The nanobody covered a surface of strands and loops on its target, a DUF2835 family protein from Gammaproteobacteria (possibly one domain of it). That surface offered a cluster of tyrosines, a strand with backbone available for pairing, a hydrophobic patch and a polar loop. All structures and outcomes here were computed, not measured, so experiments might tell a different story.

Target sequence: MSQARQFEIDIQISAAEWEKIYRGYYPYVKCYSTTGTRIWLPVKHLRPYVQHDGVHGRFQLHLSESNQFLSIARI

Starting nanobody: QVQLVESGGGSVQAGGSLRLSCAASGTVRSVAIYGWFRQAPGKEREGVAALVTVDGSTYYADSVKGRFTVSLDNAKNTVYLQMNSLKPEDTALYYCAARFIYVDGDFPPERFAYWGQGTQVTVSA

Modelled complex:
């Protein structure tokens, strides 16, 4: 039985840190779920949430069983 | 869209070495983790080794620790599996796999979205 995987993640990234990650060869953000699971998330999924002070907030992340991106939303 | 092509399989006597290659093409900068898997006749596909692209972390099945080494050449977008001290029980079809998001934990086959067609490794006693 397959179900979508769900994670609550906290992201606190300064604008300077965001620029460094975005320019990297593998542009991934390291984040942790509220249960302590480490996740490397492609920065493109957070781009809609970028502000002058970087990316900040708690997000609900949905992945498929094979860890493909389905959705992310601020919560 | 990432395409994976394995090579380097063959026949070798026990105690020997082989190096498998996995050439990646397409959206290779979107790969978070490469995995090597194997499947022997009549057995389930099992994880052998994995490499996280962003930080270079590596993971190995207990049965291959100390004998196998996974590595990545970013210039060639090629993942290698160096297999030393080979045993007859290492005989299997070896697959390269990839996924675009890393989540900490075990690396079972169902967590990977992209697969190569495999390369055969046969180890004779």
């Amino acid at each position: 039985m397959s179900q979508a995987r769900q994670f609550e993640i906290d992201i606190q990234i300064s604008a300077a840190e965001w620029e460094k990650i975005y320019r990297g060869y593998y542009p991934y953000v390291k984040c942790y779920s509220t249960t302590g699971t480490r996740i490397w998330l492609p920065v493109k999924h957070l781009r809609p949430y970028v502000q002058h002070d970087g990316v900040h907030g708690r997000f609900q992340l949905h992945l498929s069983e094979s860890n493909q991106f389905l959705s992310i939303a601020r919560i | 869209q990432v395409q994976l092509v394995e090579s380097g399989g063959g026949s070798v006597q026990a105690g020997g070495s082989l190096r498998l290659s996995c050439a990646a093409s397409g959206t290779v900068r979107s790969v978070a983790i490469y995995g090597w898997f194997r499947q022997a006749p009549g057995k389930e596909r099992e994880g052998v080794a994995a490499l996280v692209t962003v930080d270079g972390s590596t993971y190995y099945a207990d049965s291959v620790k100390g004998r196998f080494t996974v590595s990545l050449d970013n210039a060639k977008n090629t993942v290698y599996l160096q297999m030393n001290s080979l045993k007859p029980e290492d005989t299997a079809l070896y697959y390269c796999a990839a996924r675009f998001i890393y989540v900490d934990g075990d690396f079972p086959p169902e967590r990977f979205a992209y697969w190569g067609q495999g390369t055969q490794v046969t180890v004779s006693a």

Residues are numbered sequentially along each chain, without an antibody scheme. Each mutant was built on and compared with the best design so far, called the reference.

The first mutant, T53V/F100N/Y102K/F112V, was predicted to perform far worse against the target than the starting design. In the nanobody's CDR3, Tyr102 had packed against target Trp40 and paired with its backbone, while in CDR2, Thr53 had rested on target Tyr26. The mutant could not be placed reliably. Losing the aromatic ring at 102 may have contributed, but the substitutions could not be judged separately.

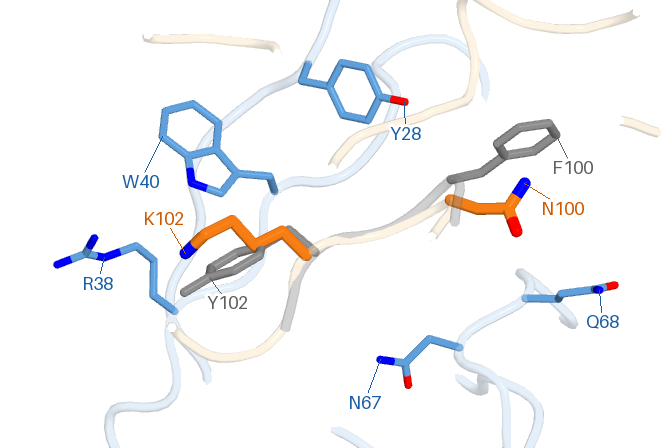
Y102K and F100N near target Tyr28, Arg38 and Trp40, with old side chains gray, new ones orange and target residues blue. The close-ups each come from a single predicted structure, whose polar contacts are dashed; only those that persist from model to model count as bonds in the text.

I101L/D104R seemed to hurt predicted binding badly. In CDR3, Ile101 had sat against the target's hydrophobic Pro42, Leu63 and Phe69, and Asp104 had held target Arg38 by a salt bridge and a backbone hydrogen bond. No convincing complex emerged. An arginine facing another arginine is a plausible cause, although leucine's different branching may also have mattered.

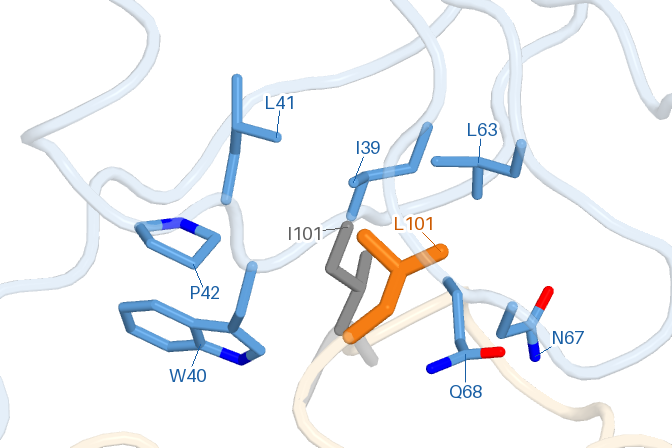
I101L, laid onto the reference pose, near target Trp40, Pro42 and Leu63.

R29S/F100L was predicted to weaken binding. Arg29 in CDR1 had lain against target Tyr25 and hydrogen-bonded to the backbone there and at Gly24, while Phe100 in CDR3 had bonded to target Tyr28 through its backbone. The mutant's placement was uncertain, but serine is probably too short to reach as arginine did.

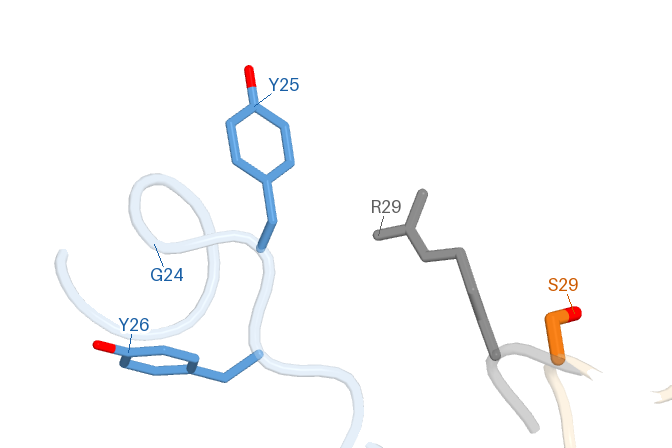
R29S beside target Gly24, Tyr25 and Tyr26.

For E110L/A113K, binding was expected to be stronger, and this mutant became the reference. In CDR3, Glu110 had only grazed target Glu65 and Ser66, whereas leucine packed against Glu65. Lys113 made less contact with target Gln68 than alanine had. Removing a negative charge beside the target's glutamate is an attractive explanation, though the two substitutions arrived together.

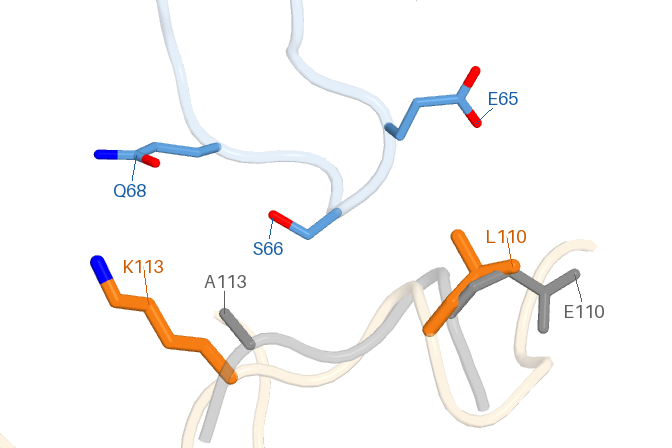
E110L and A113K beside target Glu65, Ser66 and Gln68.

R29S/Y102F performed worse than this new reference in the predictions. Ser29 gave up the packing against target Tyr25, while Phe102 kept the backbone bond to target Trp40 and lay against both Trp40 and Arg38. Elsewhere, nanobody Tyr59 lost its hydrogen bond to target Arg38, and nanobody Arg111 gained contact with target Asn67. Either substitution could have carried the cost.

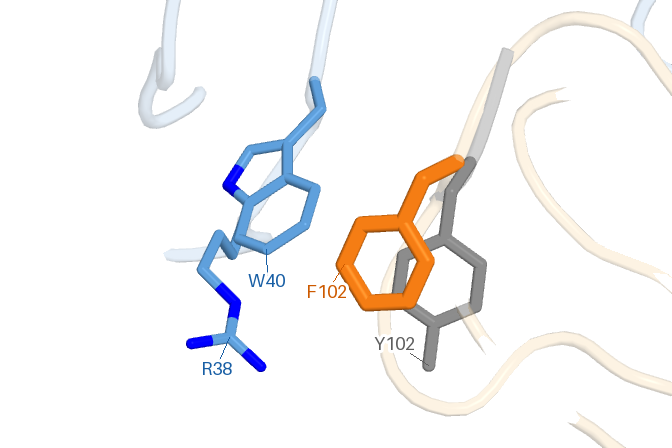
Y102F beside target Arg38 and Trp40.

R29K/T53I/D55F/L110K appeared to help modelled binding, and all four substitutions were carried forward. Lys110 kept the packing against target Glu65 and added a salt bridge. In CDR2, Phe55 traded aspartate's salt bridge with target Arg38 for packing against that residue while still touching Trp40, and Ile53 stayed on target Tyr26. Lys29 only brushed the target's tyrosines, and nanobody Tyr59, Asn74 and Asn77 each lost an interaction. Charge pairing at 110 and a larger nonpolar surface in CDR2 may together have outweighed those losses.

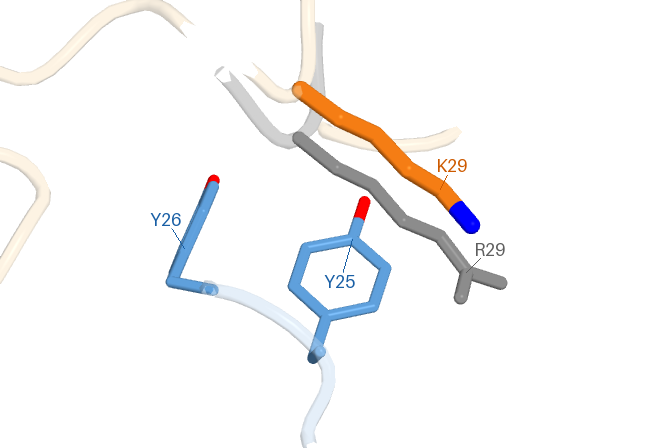
R29K beside target Tyr25 and Tyr26.

Y102F on its own was predicted to weaken binding. Phenylalanine preserved the packing and backbone bond with target Trp40 and also leaned on target Arg38, so the contacts did not explain the drop. Since the two side chains differ only by a hydroxyl, that group presumably had some value.

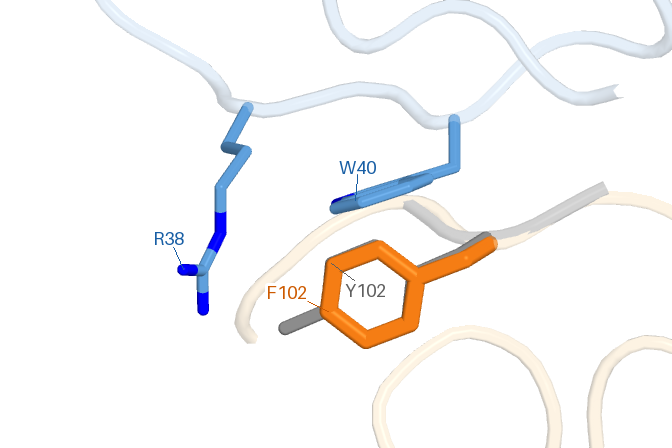
Y102F with target Arg38 and Trp40.

With V52L/R111Y, the expected binding was far weaker than the reference's, and no dependable pose was found. Val52 in CDR2 had made no consistent contact with the target. Arg111 in CDR3 had packed against target Arg5, despite their like charges, and hydrogen-bonded to the backbone of target Glu65. Tyrosine might have failed to reproduce that bond, though an indirect effect of Leu52 was also possible.

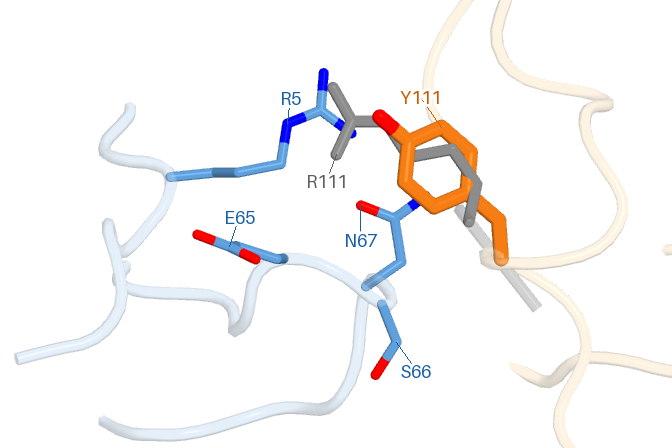
R111Y near target Arg5, Glu65, Ser66 and Asn67.

I53T/I101Y/D104S/Y114F was computed to perform far worse against the target, and its placement was unresolved. Tyrosine at 101 may have been too bulky for the target's hydrophobic patch, and serine at 104 could not supply the charge that had paired with target Arg38. The mutant also altered Ile53, which had rested on target Tyr26, and Tyr114, which had skimmed target Gln68, so the blame could not be assigned.

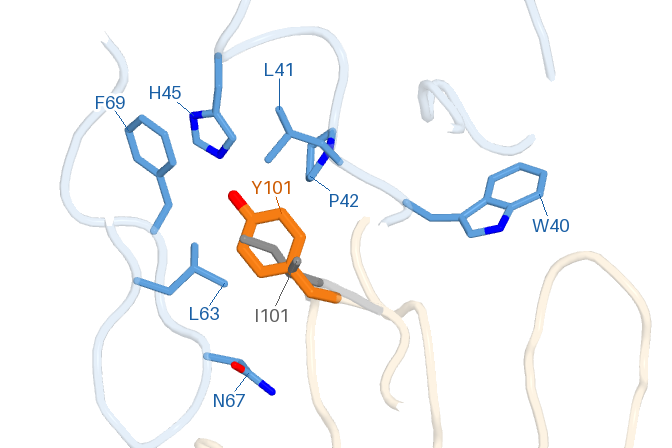
I101Y, laid onto the reference pose, near target Pro42, Leu63 and Phe69.

F100M seemed to improve predicted binding and was kept in the reference. Methionine made the same backbone hydrogen bond to target Tyr28 as phenylalanine had, and a salt bridge between nanobody Asp106 and target Arg5 disappeared. Neither observation accounted for the gain. A more flexible side chain may have let CDR3 settle better, but that is conjecture.

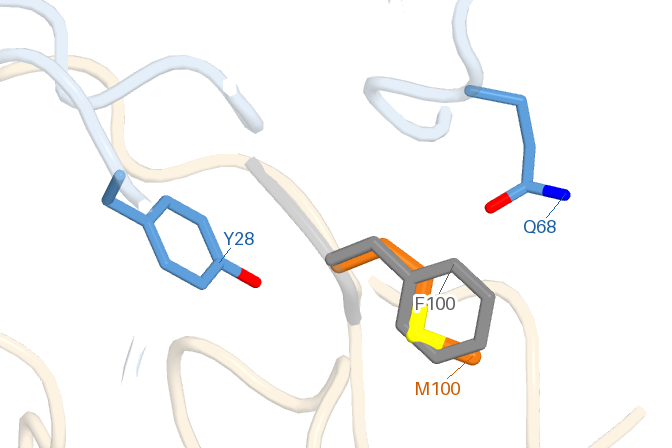
F100M near target Tyr28 and Gln68.

Y102F/R111Y was predicted to weaken binding severely. In the updated reference, nanobody Tyr102 hydrogen-bonded to target Arg38 and packed against both Arg38 and Trp40. The mutant lacked that tyrosine's hydroxyl as well as the arginine that had reached the backbone of target Glu65. It found no reliable position, perhaps because both polar attachments went at once.

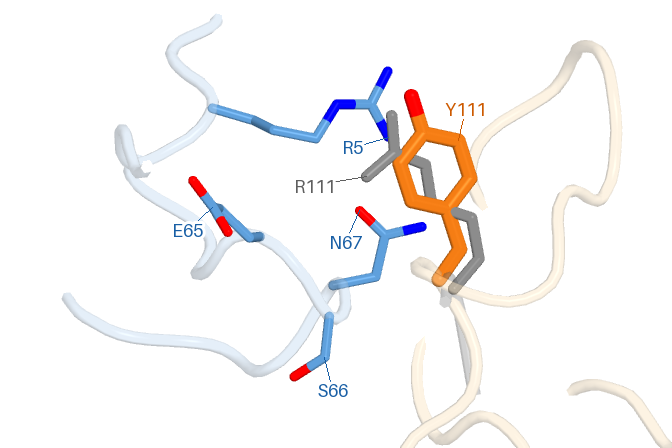
R111Y beside target Arg5 and Glu65 to Asn67.

For A32L/R99H/Y102L/F112E, much weaker binding was expected. Ala32 in CDR1 had packed against target Tyr28, and in CDR3, Arg99 had touched target Asn67 while Phe112 had just reached target Ser66. With no trustworthy complex to inspect, crowding at 32, the missing ring at 102 and a new negative charge at 112 all remained possible causes.

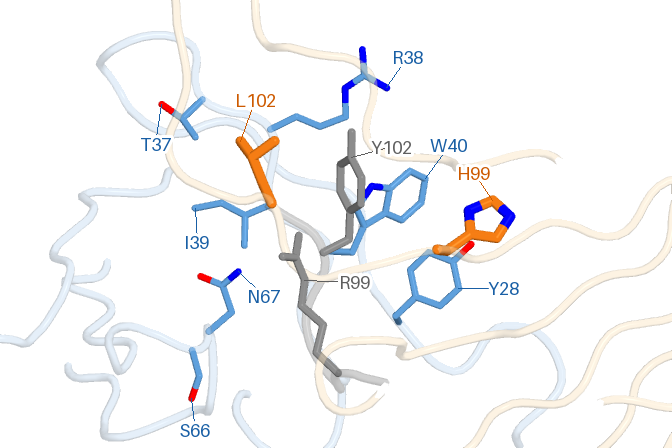
Y102L and R99H near target Tyr28, Arg38, Trp40 and Asn67.

R111Y alone performed far worse than the reference in the modelling and gave no settled pose. This isolated a substitution previously seen only in company. Removing the like charge beside target Arg5 might look helpful, but arginines can stack on one another. Nanobody Arg111's packing there and its bond to the backbone of target Glu65 probably outweighed any repulsion.

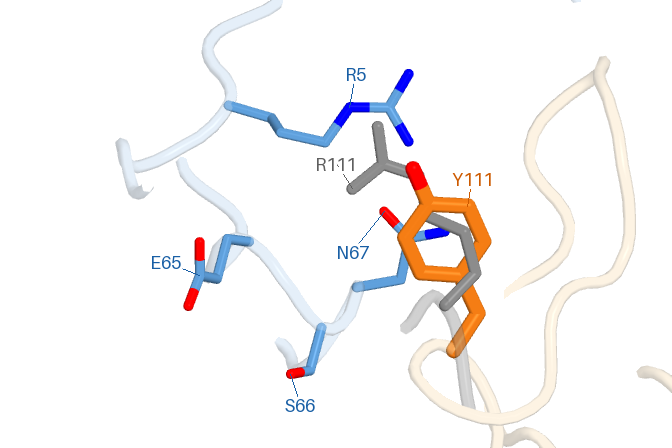
R111Y with target Arg5, Glu65, Ser66 and Asn67.

D106E/R111Y seemed very damaging to computed binding, and the nanobody again could not be positioned with confidence. Asp106 in CDR3 had no lasting target contact in this reference. Replacing Arg111 was probably enough to explain the result, and a longer acidic side chain at 106 offered no rescue.

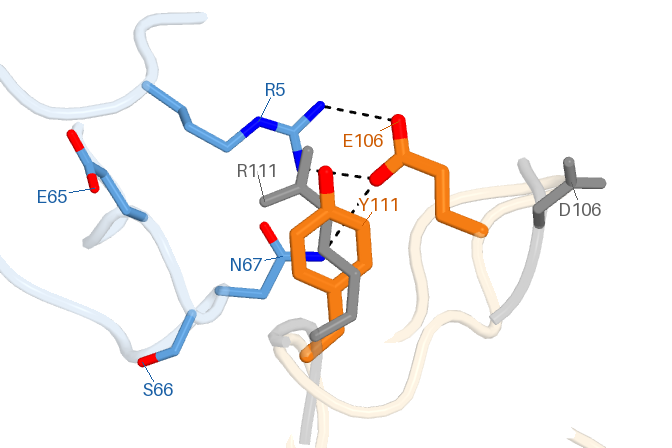
R111Y and D106E with target Arg5 and Glu65 to Asn67.

I53P was predicted to weaken binding greatly, leaving no credible pose. Nanobody Ile53 had packed against the target's Tyr26. Proline restricts the backbone and lacks an amide hydrogen, so it may have distorted CDR2, whose next residues, Val54 and Phe55, also lay against the target.

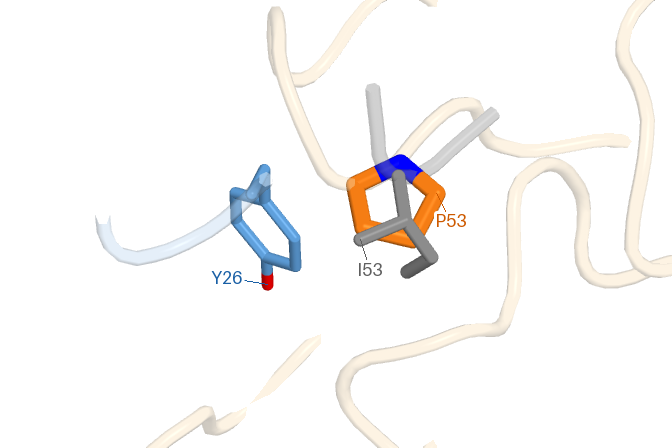
I53P beside target Tyr26.

For Y102F, now made on the reference containing Met100, binding was expected to be far weaker. The ring still packed against target Arg38 and Trp40, and the backbone bond to Trp40 survived. However, the tyrosine's hydrogen bond to Arg38 was gone, and nanobody Asp104 lost a bond to that residue's backbone. The hydroxyl may have helped organize this stretch, although its bond to Arg38 cannot be the whole story, since phenylalanine also fared worse before that bond appeared.

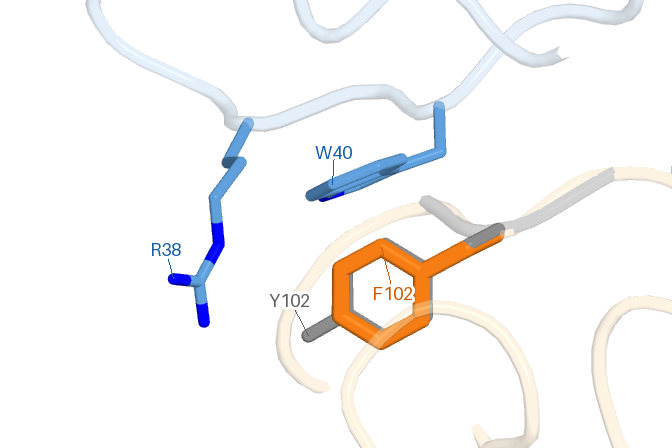
Y102F next to target Arg38 and Trp40.

V52L/D106E was modelled as performing far worse against the target. Neither nanobody position made a persistent target contact before or after, so the interface offered no explanation. An effect on the shape of CDR2 or CDR3 was possible.

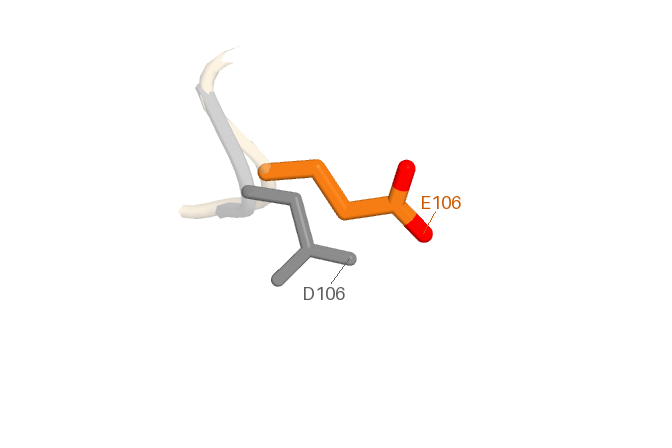
D106E, with no target residue close enough to be drawn.

K110E appeared to hurt predicted binding. Nanobody Lys110 had packed against target Glu65, whereas the restored glutamate made only glancing contact with Glu65 and Ser66. Repulsion between the acids would fit all three residues tried here, since both leucine and lysine packed where glutamate did not.

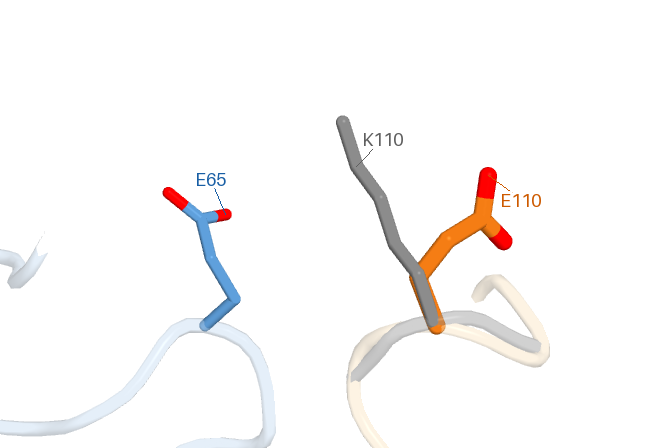
K110E beside target Glu65.

K29S/I53T/Y102S/K113G was predicted to weaken binding sharply, and no clear binding mode remained. In the reference, these four nanobody residues had packed against target Tyr25, Tyr26, the Arg38 and Trp40 pair, and Gln68, respectively. Every replacement was smaller, so the mutant probably shed packing across the site, with no single substitution shown to be responsible.

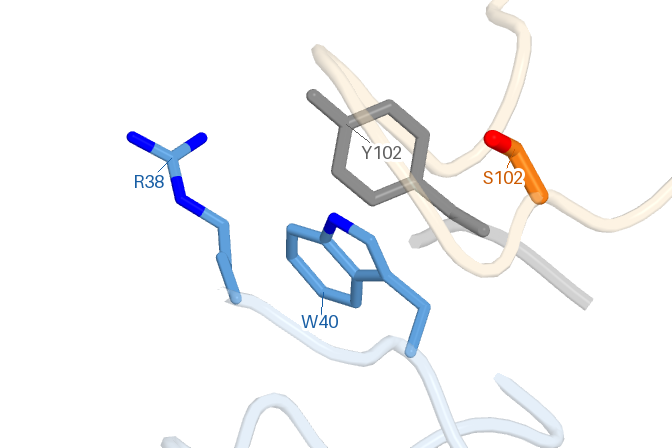
Y102S beside target Arg38 and Trp40.

The best design overall was the reference established by F100M, which differed from the start by R29K/T53I/D55F/F100M/E110K/A113K. It was predicted to bind far better than the starting nanobody, with moderate confidence in its modelled interface.

Final nanobody: QVQLVESGGGSVQAGGSLRLSCAASGTVKSVAIYGWFRQAPGKEREGVAALVIVFGSTYYADSVKGRFTVSLDNAKNTVYLQMNSLKPEDTALYYCAARMIYVDGDFPPKRFKYWGQGTQVTVSA

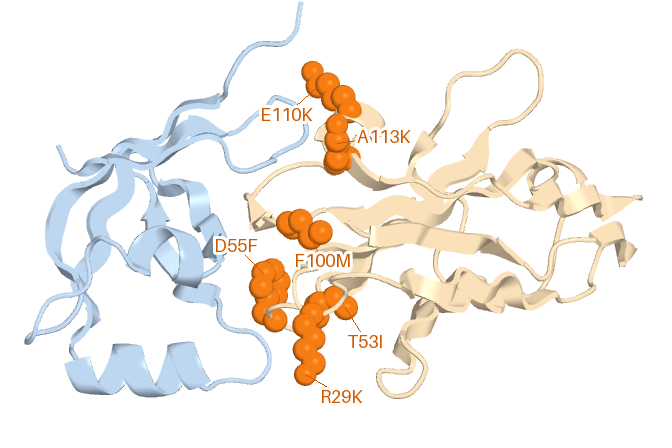
The whole final complex, with the target pale blue, the nanobody pale orange and the side chains that differ from the start as orange spheres.

Taken together, the predictions favored a binder whose CDR3 paired with the target's backbone at Arg38 and Trp40. The clearest side-chain preferences, each tested singly, were tyrosine over phenylalanine at 102, arginine over tyrosine at 111, methionine over phenylalanine at 100, and lysine over glutamate at 110, opposite target Glu65. The favored designs also kept Ile101 on the hydrophobic patch and an acidic Asp104 against target Arg38, although these were changed only in combinations. Around that core, the best design laid nonpolar Ile53, Val54 and Phe55 against the target's aromatic residues, with long side chains at 29 and 113 reaching target Tyr25 and Gln68.

The predictions argued against removing the binder's Tyr102 hydroxyl, swapping Arg111 for tyrosine to relieve an apparent charge clash, or placing an acid at 110 or a proline at 53. Less directly, they disfavored serine at 29, loss of the negative charge at 104, and the seemingly mild pair V52L/D106E, which lay outside the steady contacts.